The starting design is a 74-residue minibinder against a DUF1993 domain-containing protein from Dikarya. It meets the target with its N-terminal loop, one face of its first helix and the loop that follows.

Target sequence: MTSLYKQSIPVFTKYLNNLSHLLKMGAAHADEKAIKHDDIINFRLISDMRGLAFHVQSCCNTAVWFADRVGNLPHTPVDDNETTFEDFQARIESTLAYLEGIKPEVLDDKLDKPVVIEAKSGNFKIVGGQAYFSECAMPNFHFHLTTAYCLLRTQGVPVGALDYLKDVFVKE

Starting design: SSYIDYFLDQGPEERARDRIEYAFFLVRSGRLSKKEKKELKKEALEALRDLAKAGASQEEVDALRAEIDEVFDS

Co-folded model of the target and the binder:
């Protein structure tokens, strides 16, 4: 496959909708079991690994930063200040709206264009947009999505593989 | 601030801060037994030592020490 757009934007969109679905299941479970939302949201798998809000924010940021960095688009900073399930949904909706505006031609000529990342620790360079997507953006996105899934699962939310892969398989 | 900056820059200092923050969340939840609270305090103080060793300012370390004592000993 040679279209970086087709590999990326529709796939990020699908899995952001699946994240929204997982989070709806989390909120519904908390309400059904009379569990405080903050207890699920602030739970951590390991004490130095941030909780649900961070992973939701990171899924959204990974998709947006991919589009902006590879597409050479202006970047609008966002505050990562979500604290509630409602905030998480609003963040996902905003991200989905942004991705809907990304056109294939913004990405499809960037497969071998170098990508520079500016960080506090210094500048990092990735050889091209395809490498950025395949080795950084998609793996990082699923790392955070998987961690969000595990955080919900360990708190008793009845999520399974078909919730994670919602709408990947169409039943005949 | 970008999540990528956090990810790329996450080291012993940031991990130690995250451990202390989680200890505060757990004790403030009100669900710990006296034994669990005592053990968690030990873990928080260990994270504080790691934070100091990683190069955090003495001002930050002292402020966190005072907060740990206040939260766990109340």
């Amino acid at each position: 496959m040679t279209s970086l757009y087709k590999q990326s934007i529709p796939v990020f969109t699908k899995y952001l909708n699946n994240l929204s679905h997982l989070l709806k299941m989390g909120a519904a479970h908390a309400d059904e079991k009379a569990i405080k939302h903050d207890d699920i949201i602030n739970f951590r798998l390991i004490s130095d690994m941030r909780g649900l809000a961070f992973h939701v924010q990171s899924c959204c940021n990974t998709a947006v930063w991919f589009a902006d960095r590879v597409g050479n688009l202006p970047h609008t900073p966002v505050d990562d200040n979500e604290t509630t399930f409602e905030d998480f949904q609003a963040r996902i909706e905003s991200t989905l709206a942004y991705l809907e505006g990304i056109k294939p031609e913004v990405l499809d000529d960037k497969l071998d264009k170098p990508v520079v990342i500016e960080a506090k620790s210094g500048n990092f360079k990735i050889v091209g947009g395809q490498a950025y997507f395949s080795e950084c953006a998609m793996p990082n996105f699923h790392f955070h999505l998987t961690t969000a899934y595990c955080l919900l699962r360990t708190q008793g939310v009845p999520v399974g593989a078909l919730d994670y892969l919602k709408d990947v398989f169409v039943k005949e | 601030s970008s999540y990528i900056d956090y990810f790329l820059d996450q080291g012993p200092e940031e991990r130690a801060r995250d451990r202390i923050e989680y200890a505060f969340f757990l004790v403030r939840s009100g669900r710990l037994s006296k034994k669990e609270k005592k053990e968690l305090k030990k873990e928080a103080l260990e994270a504080l030592r790691d934070l100091a060793k990683a190069g955090a300012s003495q001002e930050e370390v002292d402020a966190l020490r005072a907060e740990i004592d206040e939260v766990f000993d109340s």

In the N-terminal loop, binder Y3 lies among the target's S58, N61, T62, W65 and N140, and Y6 rests against the target's R50 and F54. Binder I4, D5, L8 and D9 reach the target between I117 and F124. The first helix runs along the target's N42, R44, S47, D48 and R50, and just beyond it binder R31 forms a salt bridge with target D39.

All structures here are computed, and every verdict on binding comes from a prediction of interface quality, not a measurement. Each change is made to the binder and judged against the best design so far.

## Arginine 19 to alanine

Helix residue R19 lies against the target's S47 and D48, so what does R19A do? It is predicted to diminish binding, and R19 stays. The model cannot place this design reliably. Alanine probably gives up both the reach to those residues and a positive charge that suits the aspartate.

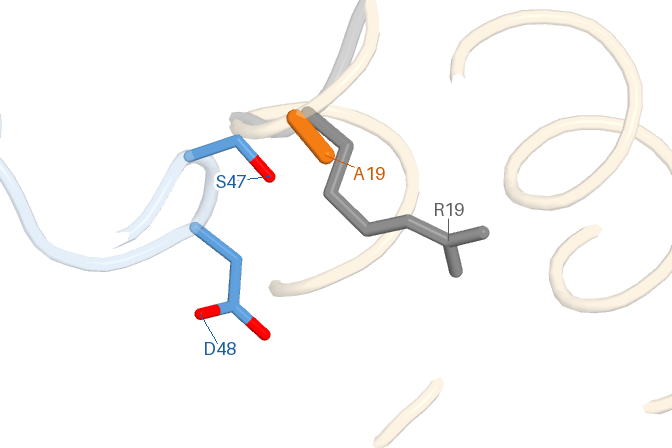
R19A beside target S47 and D48, with the old side chain gray, the new one orange and the target's residues blue. Each close-up shows one of several predicted models, with close polar atoms joined by dashes; the text follows the consensus of the predictions, so the two can differ.

## Isoleucine 4 to valine

How does I4V fare, given that loop residue I4 touches the target's I117? Predicted affinity rises, and this becomes the best design so far. V4 sits against target A119 instead, while binder S1 gains hydrogen bonds to the backbone of target V78 and the backbone of binder Y3 gains one to target R69. The smaller side chain may let the loop settle differently.

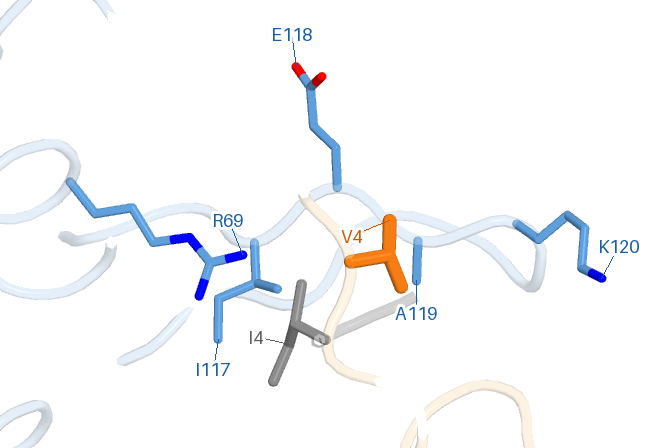
I4V with target R69, I117, E118, A119 and K120.

## Glutamate 14 to phenylalanine

E14, in the first helix, makes no consistent contact with the target. What follows from E14F? The design is a much poorer predicted binder, with no dependable placement, and is dropped. Direct contacts do not explain this, though the glutamate's negative charge may suit the target's nearby R50 and K120.

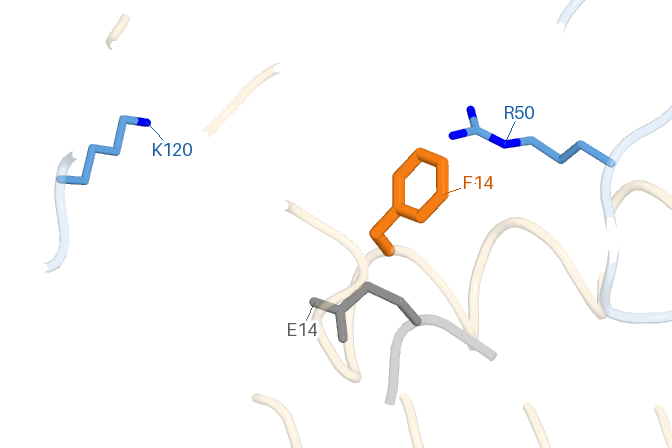
E14F with target R50 and K120.

## Glutamate 21 to lysine

What happens when E21K reverses the charge of a helix residue that forms a salt bridge with target R44? Predicted binding is sharply reduced, so E21 is kept. The modelled arrangement is uncertain, but the likely cause is that attraction to the arginine turns into repulsion.

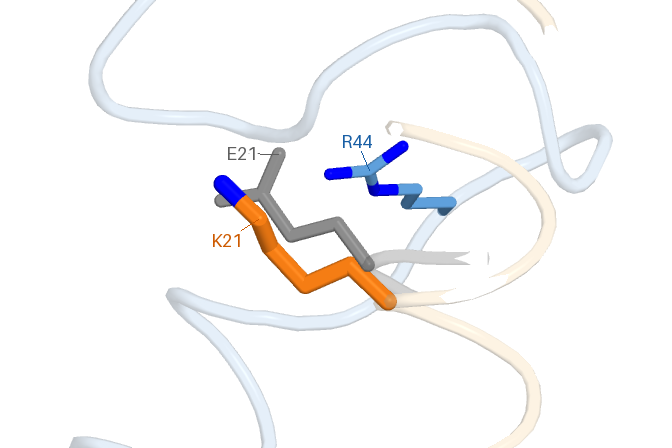
E21K with target R44.

## Glutamate 14 to serine

E14S puts a small polar residue at the helix position that has no regular partner on the target. How does it compare? It is computed to be unfavorable and is set aside. S14 finds no partner either. Binder R15 gains a salt bridge with target D48, but the loop's hydrogen bonds to target V78 and R69 disappear. Serine and phenylalanine both remove the negative charge, suggesting that it matters even at a distance.

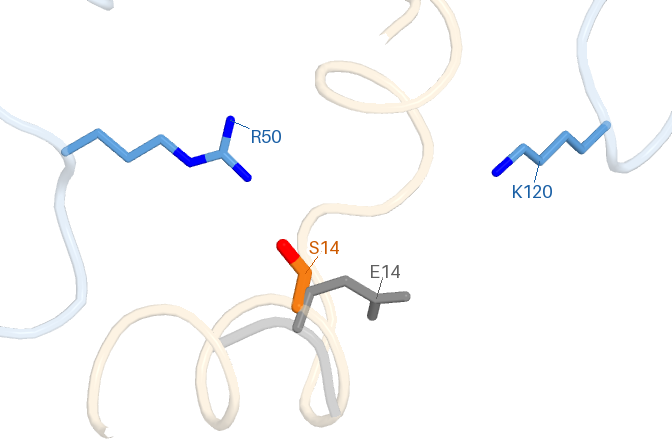
E14S with target R50 and K120.

## Valine 4 to leucine

Loop residue V4 rests on the target's A119; what is the effect of V4L? Predicted affinity falls, and valine remains. No trustworthy complex emerges to show why. Since valine outperforms both isoleucine and leucine, this spot seems to favor a compact side chain.

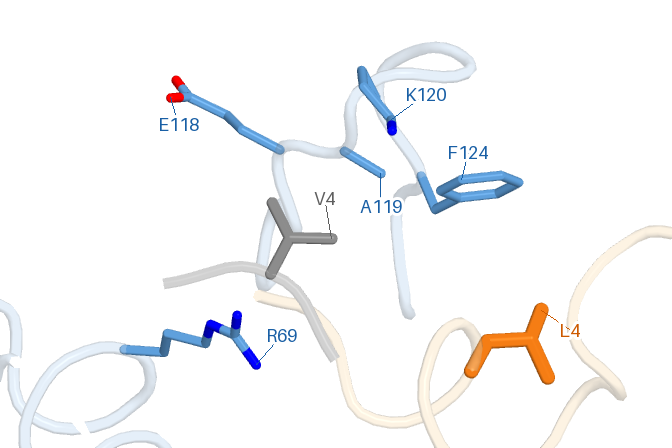
V4L, laid onto the earlier design's pose, with target R69, E118, A119, K120 and F124.

## Arginine 15 to tyrosine

What does R15Y do to a helix position that leans against the target's D48? Predicted binding is essentially unchanged, and R15 is retained. Y15 lies against D48 too and hydrogen-bonds to it. The binder shifts, gaining salt bridges from E14 to target K120 and from D18 to target R44, but losing loop contacts with target V78 and W65. These gains and losses may roughly cancel.

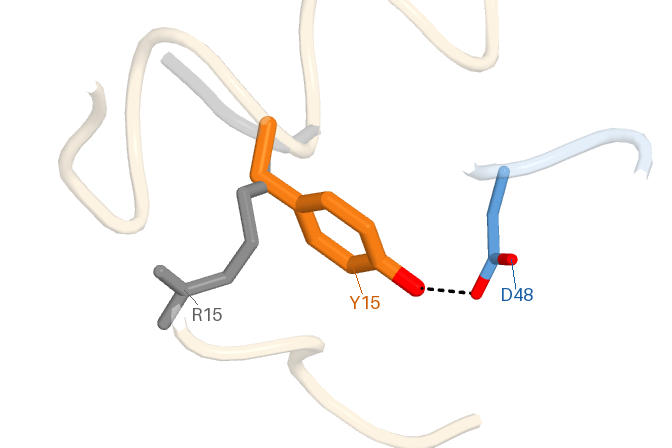
R15Y with target D48, the old binder laid onto the new pose.

## Arginine 15 to lysine

R15K puts a different positive side chain where arginine touches target D48. What is the result? It is predicted to diminish binding greatly and is discarded. The model is unsure where this binder sits. Charge alone appears insufficient: arginine and tyrosine both offer a broad, flat group to lay against the target, which lysine lacks.

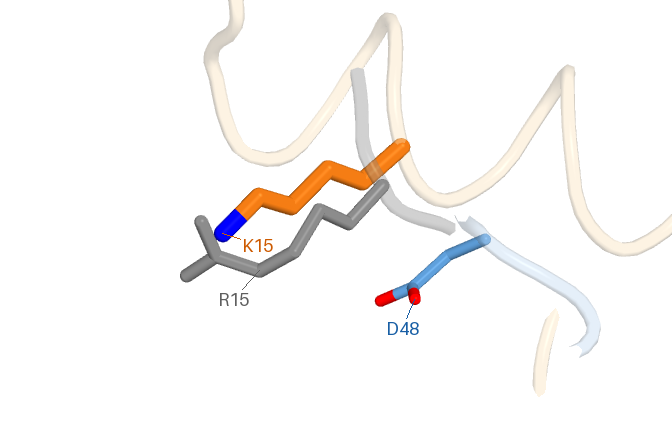
R15K with target D48.

## Serine 2 to glycine and serine 29 to lysine

Loop residue S2 only grazes the target's W65, and helix residue S29 has no lasting contact. How do S2G and S29K fare together? Predicted binding is improved, and both are carried forward. G2 stays clear of the target, K29 brushes target D39, and binder S1 loses its backbone-to-backbone hydrogen bond with target V78. Glycine may loosen the loop and lysine may complement the aspartate, but neither can be credited separately.

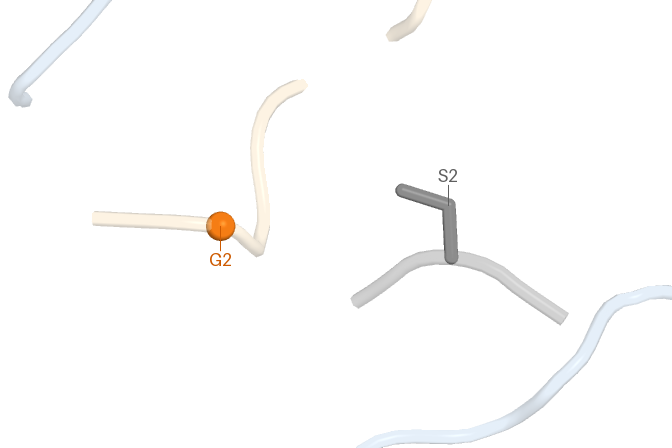
S2G, the old binder laid onto the new pose, with no target residue close enough to be drawn.

## Tyrosine 3 to phenylalanine

Loop residue Y3 now nestles against the target's W65, R69 and H75, its backbone hydrogen-bonded to R69. What comes of removing its hydroxyl with Y3F? This design is a poorer predicted binder, so tyrosine stays. F3 keeps those contacts and adds target D68, yet binder D5 loses its hydrogen bond to target H144, and binder Q10 loses one to the backbone of target D48. The hydroxyl may help position the loop, though its own contacts do not show how.

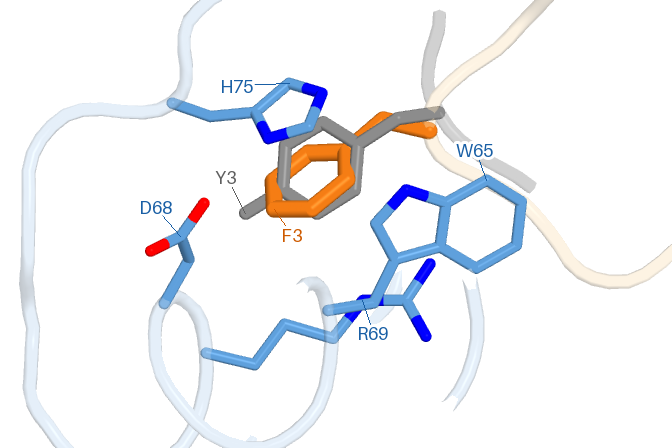
Y3F with target W65, D68, R69 and H75.

## Arginine 15 to glutamine

How does R15Q play out, with a neutral amide replacing the helix arginine that rests on target D48? Predicted affinity falls steeply, and the change is dropped. Q15 hardly reaches D48, while binder D5 picks up target W65 but loses its hydrogen bond to target H144. Together with lysine and tyrosine, this suggests that the position needs both length and a flat end.

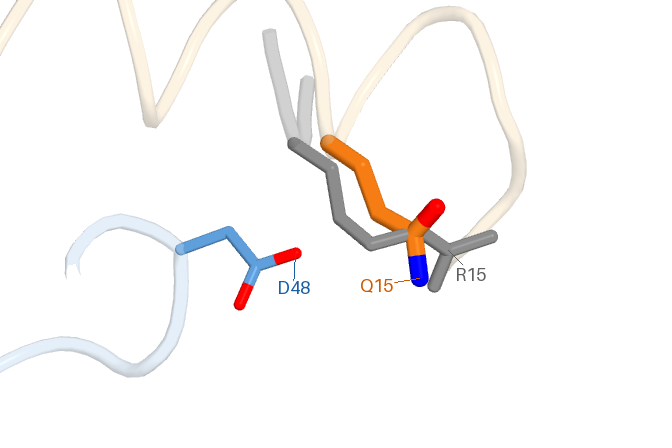
R15Q with target D48.

## Aspartate 5 to serine

In the loop, D5 hydrogen-bonds to the target's N140 and H144. Where does D5S lead? It is computed to be strongly unfavorable, and D5 is kept. S5 lies against target A119 instead, as do binder L8 and D9, and binder Y3 loses hold of target R69 and H75. The carboxylate probably anchors the loop through bonds that the shorter serine cannot reproduce.

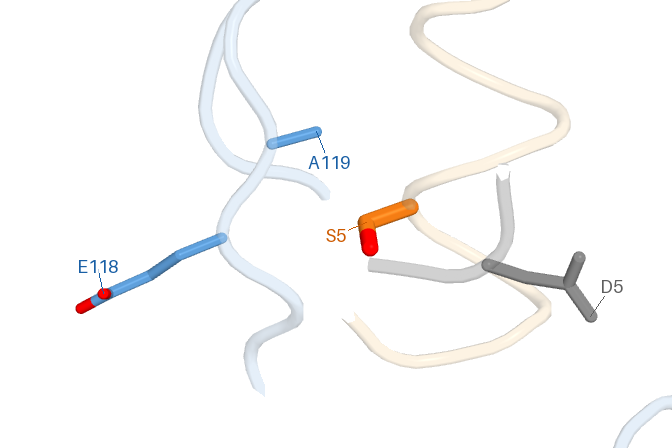
D5S with target E118 and A119, the old binder laid onto the new pose.

## Tyrosine 3 to valine

What if Y3V replaces the loop ring that contacts target W65, R69 and H75? Predicted binding is greatly reduced, and Y3 remains. V3 touches only target N61. Binder D5 trades its hydrogen bonds to target N140 and H144 for a salt bridge with target R69. Since phenylalanine costs less, the ring seems to do much of the work of seating the loop.

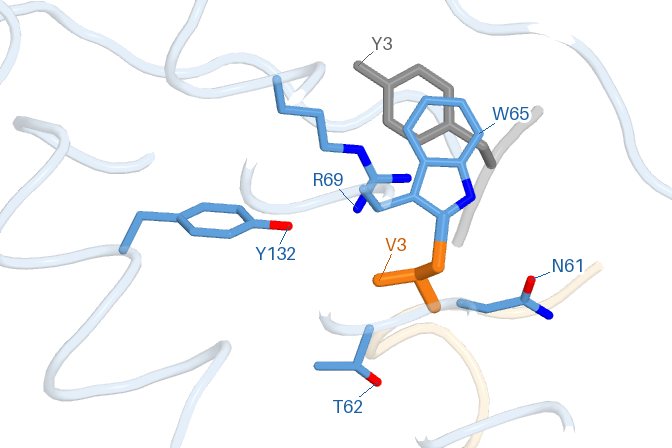
Y3V with target N61, T62, W65, R69 and Y132, the old binder laid onto the new pose.

## Lysine 29 to histidine

Helix residue K29 makes only glancing contact with the target's D39, so how does K29H turn out? The design is a far poorer predicted binder and is not kept. H29 has no stable contact, and three others vanish: binder Y3 with target W65, binder D5 with target H144, and binder E21 with target R44. Histidine is shorter and mostly neutral, so lysine's reach and charge may matter more than its light touch implies.

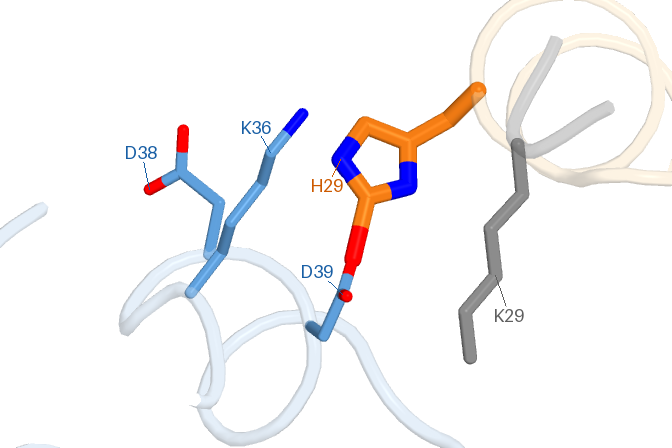
K29H with target K36, D38 and D39.

## Phenylalanine 25 to tyrosine

What does F25Y do to the helix ring that rests against target N42? It is predicted to boost binding and joins the best design so far. Y25 keeps the same contact, while binder Y22 loses its hydrogen bond to the backbone of target R44. The contacts leave the gain unexplained, although a hydroxyl may suit these polar surroundings.

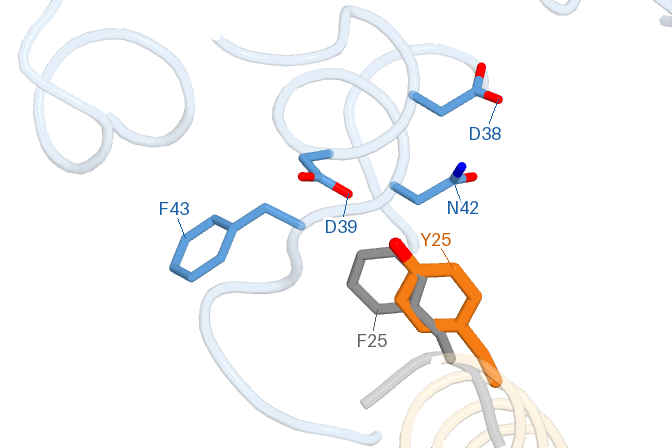
F25Y with target D38, D39, N42 and F43.

## Glutamine 10 to tyrosine

Loop residue Q10 hydrogen-bonds to the backbone of target D48. How does Q10Y compare? Predicted affinity falls, so glutamine stays. Y10 preserves the bond, and binder Y6, F7 and D9 gain contacts with target H144, N140 and A119, respectively. However, binder Y3 loses target H75 and its backbone bond to R69, and binder V4 leaves target A119. The bulkier ring may pull the start of the loop out of place.

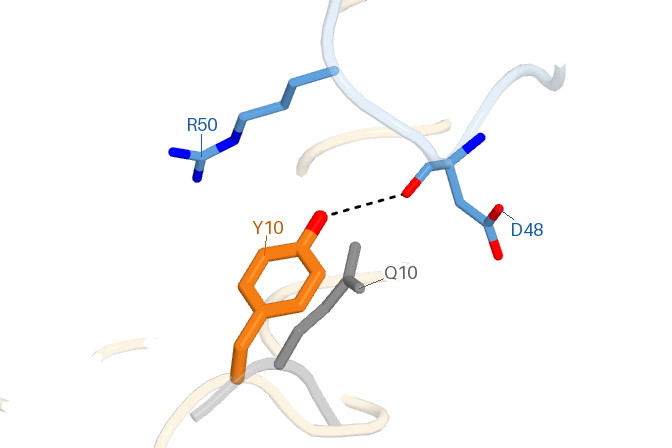
Q10Y with target D48 and R50.

## Phenylalanine 7 to tryptophan

What happens when F7W enlarges the loop ring that touches the target's F143? The change is computed to be favorable and is carried forward. W7 lies against target N140, F143 and H144 and hydrogen-bonds to N140, while binder Y22 regains its bond to the backbone of target R44. The indole, with its larger surface and NH donor, likely suits this partly aromatic, partly polar patch.

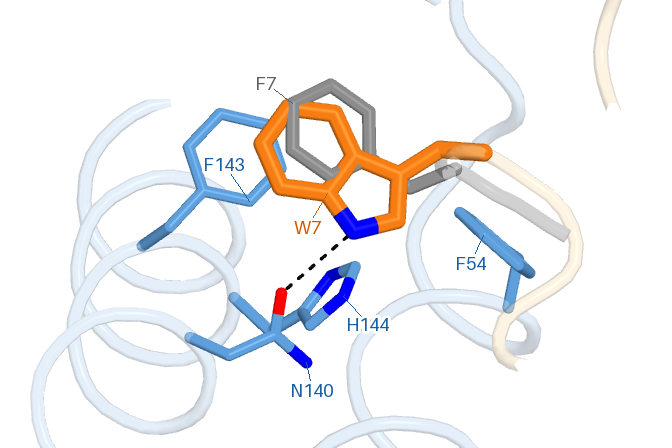
F7W with target F54, N140, F143 and H144.

## Leucine 8 to histidine

Loop residue L8 skims the target's I117, A119 and F124. What does L8H bring? Predicted binding is reduced, and leucine is retained. H8 hydrogen-bonds to target N140, but binder W7 loses contact with target H144 and binder E21 loses its salt bridge with target R44. The polar ring may turn away from the hydrophobic patch and disturb its neighbor.

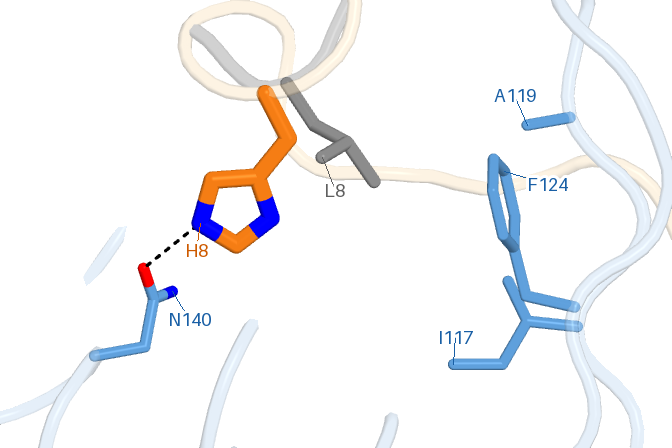
L8H with target I117, A119, F124 and N140.

## What this target wants

The best design overall carries S2G, I4V, F7W, F25Y and S29K. It is a much better predicted binder than the start, and its interface is modelled with confidence.

Final design: SGYVDYWLDQGPEERARDRIEYAFYLVRKGRLSKKEKKELKKEALEALRDLAKAGASQEEVDALRAEIDEVFDS

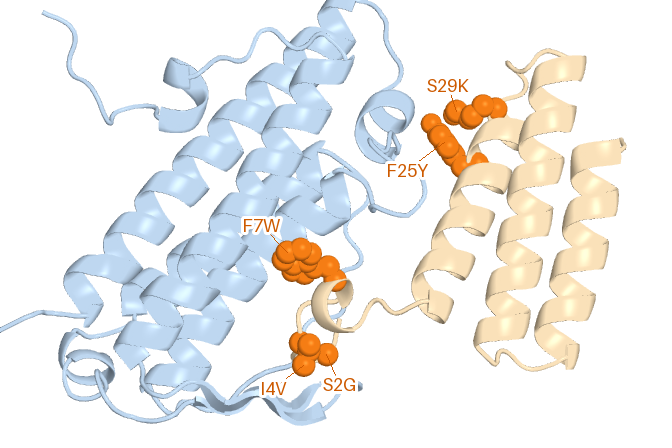
The whole final complex, with the target pale blue, the binder pale orange and the side chains that differ from the start as orange spheres.

In the binder's N-terminal loop, the predictions favor tyrosine at 3 against target W65, R69 and H75, and compact valine at 4 against target A119. They also favor aspartate at 5 and tryptophan at 7, both engaging target N140 and H144, along with leucine at 8 and glutamine at 10.

Along the helix, they favor charges that complement the target. In the final model, binder E14 pairs with target K120, E21 with target R44, and K29 with target D39. Binder R15 and R19 lie against target D48, with tyrosine an equal substitute at 15, and tyrosine at 25 covers target N42. Binder Y6, D9, D18, Y22 and R31 also carry the interface, but no alternatives are tested there.

The predictions argue against removing or reversing the charges at 5, 14, 19, 21 and 29, and against lysine or glutamine at 15. They also disfavor losing the ring or hydroxyl at 3, extra bulk at 4 or 10, and a new hydrogen bond at 8 that comes at the expense of established contacts.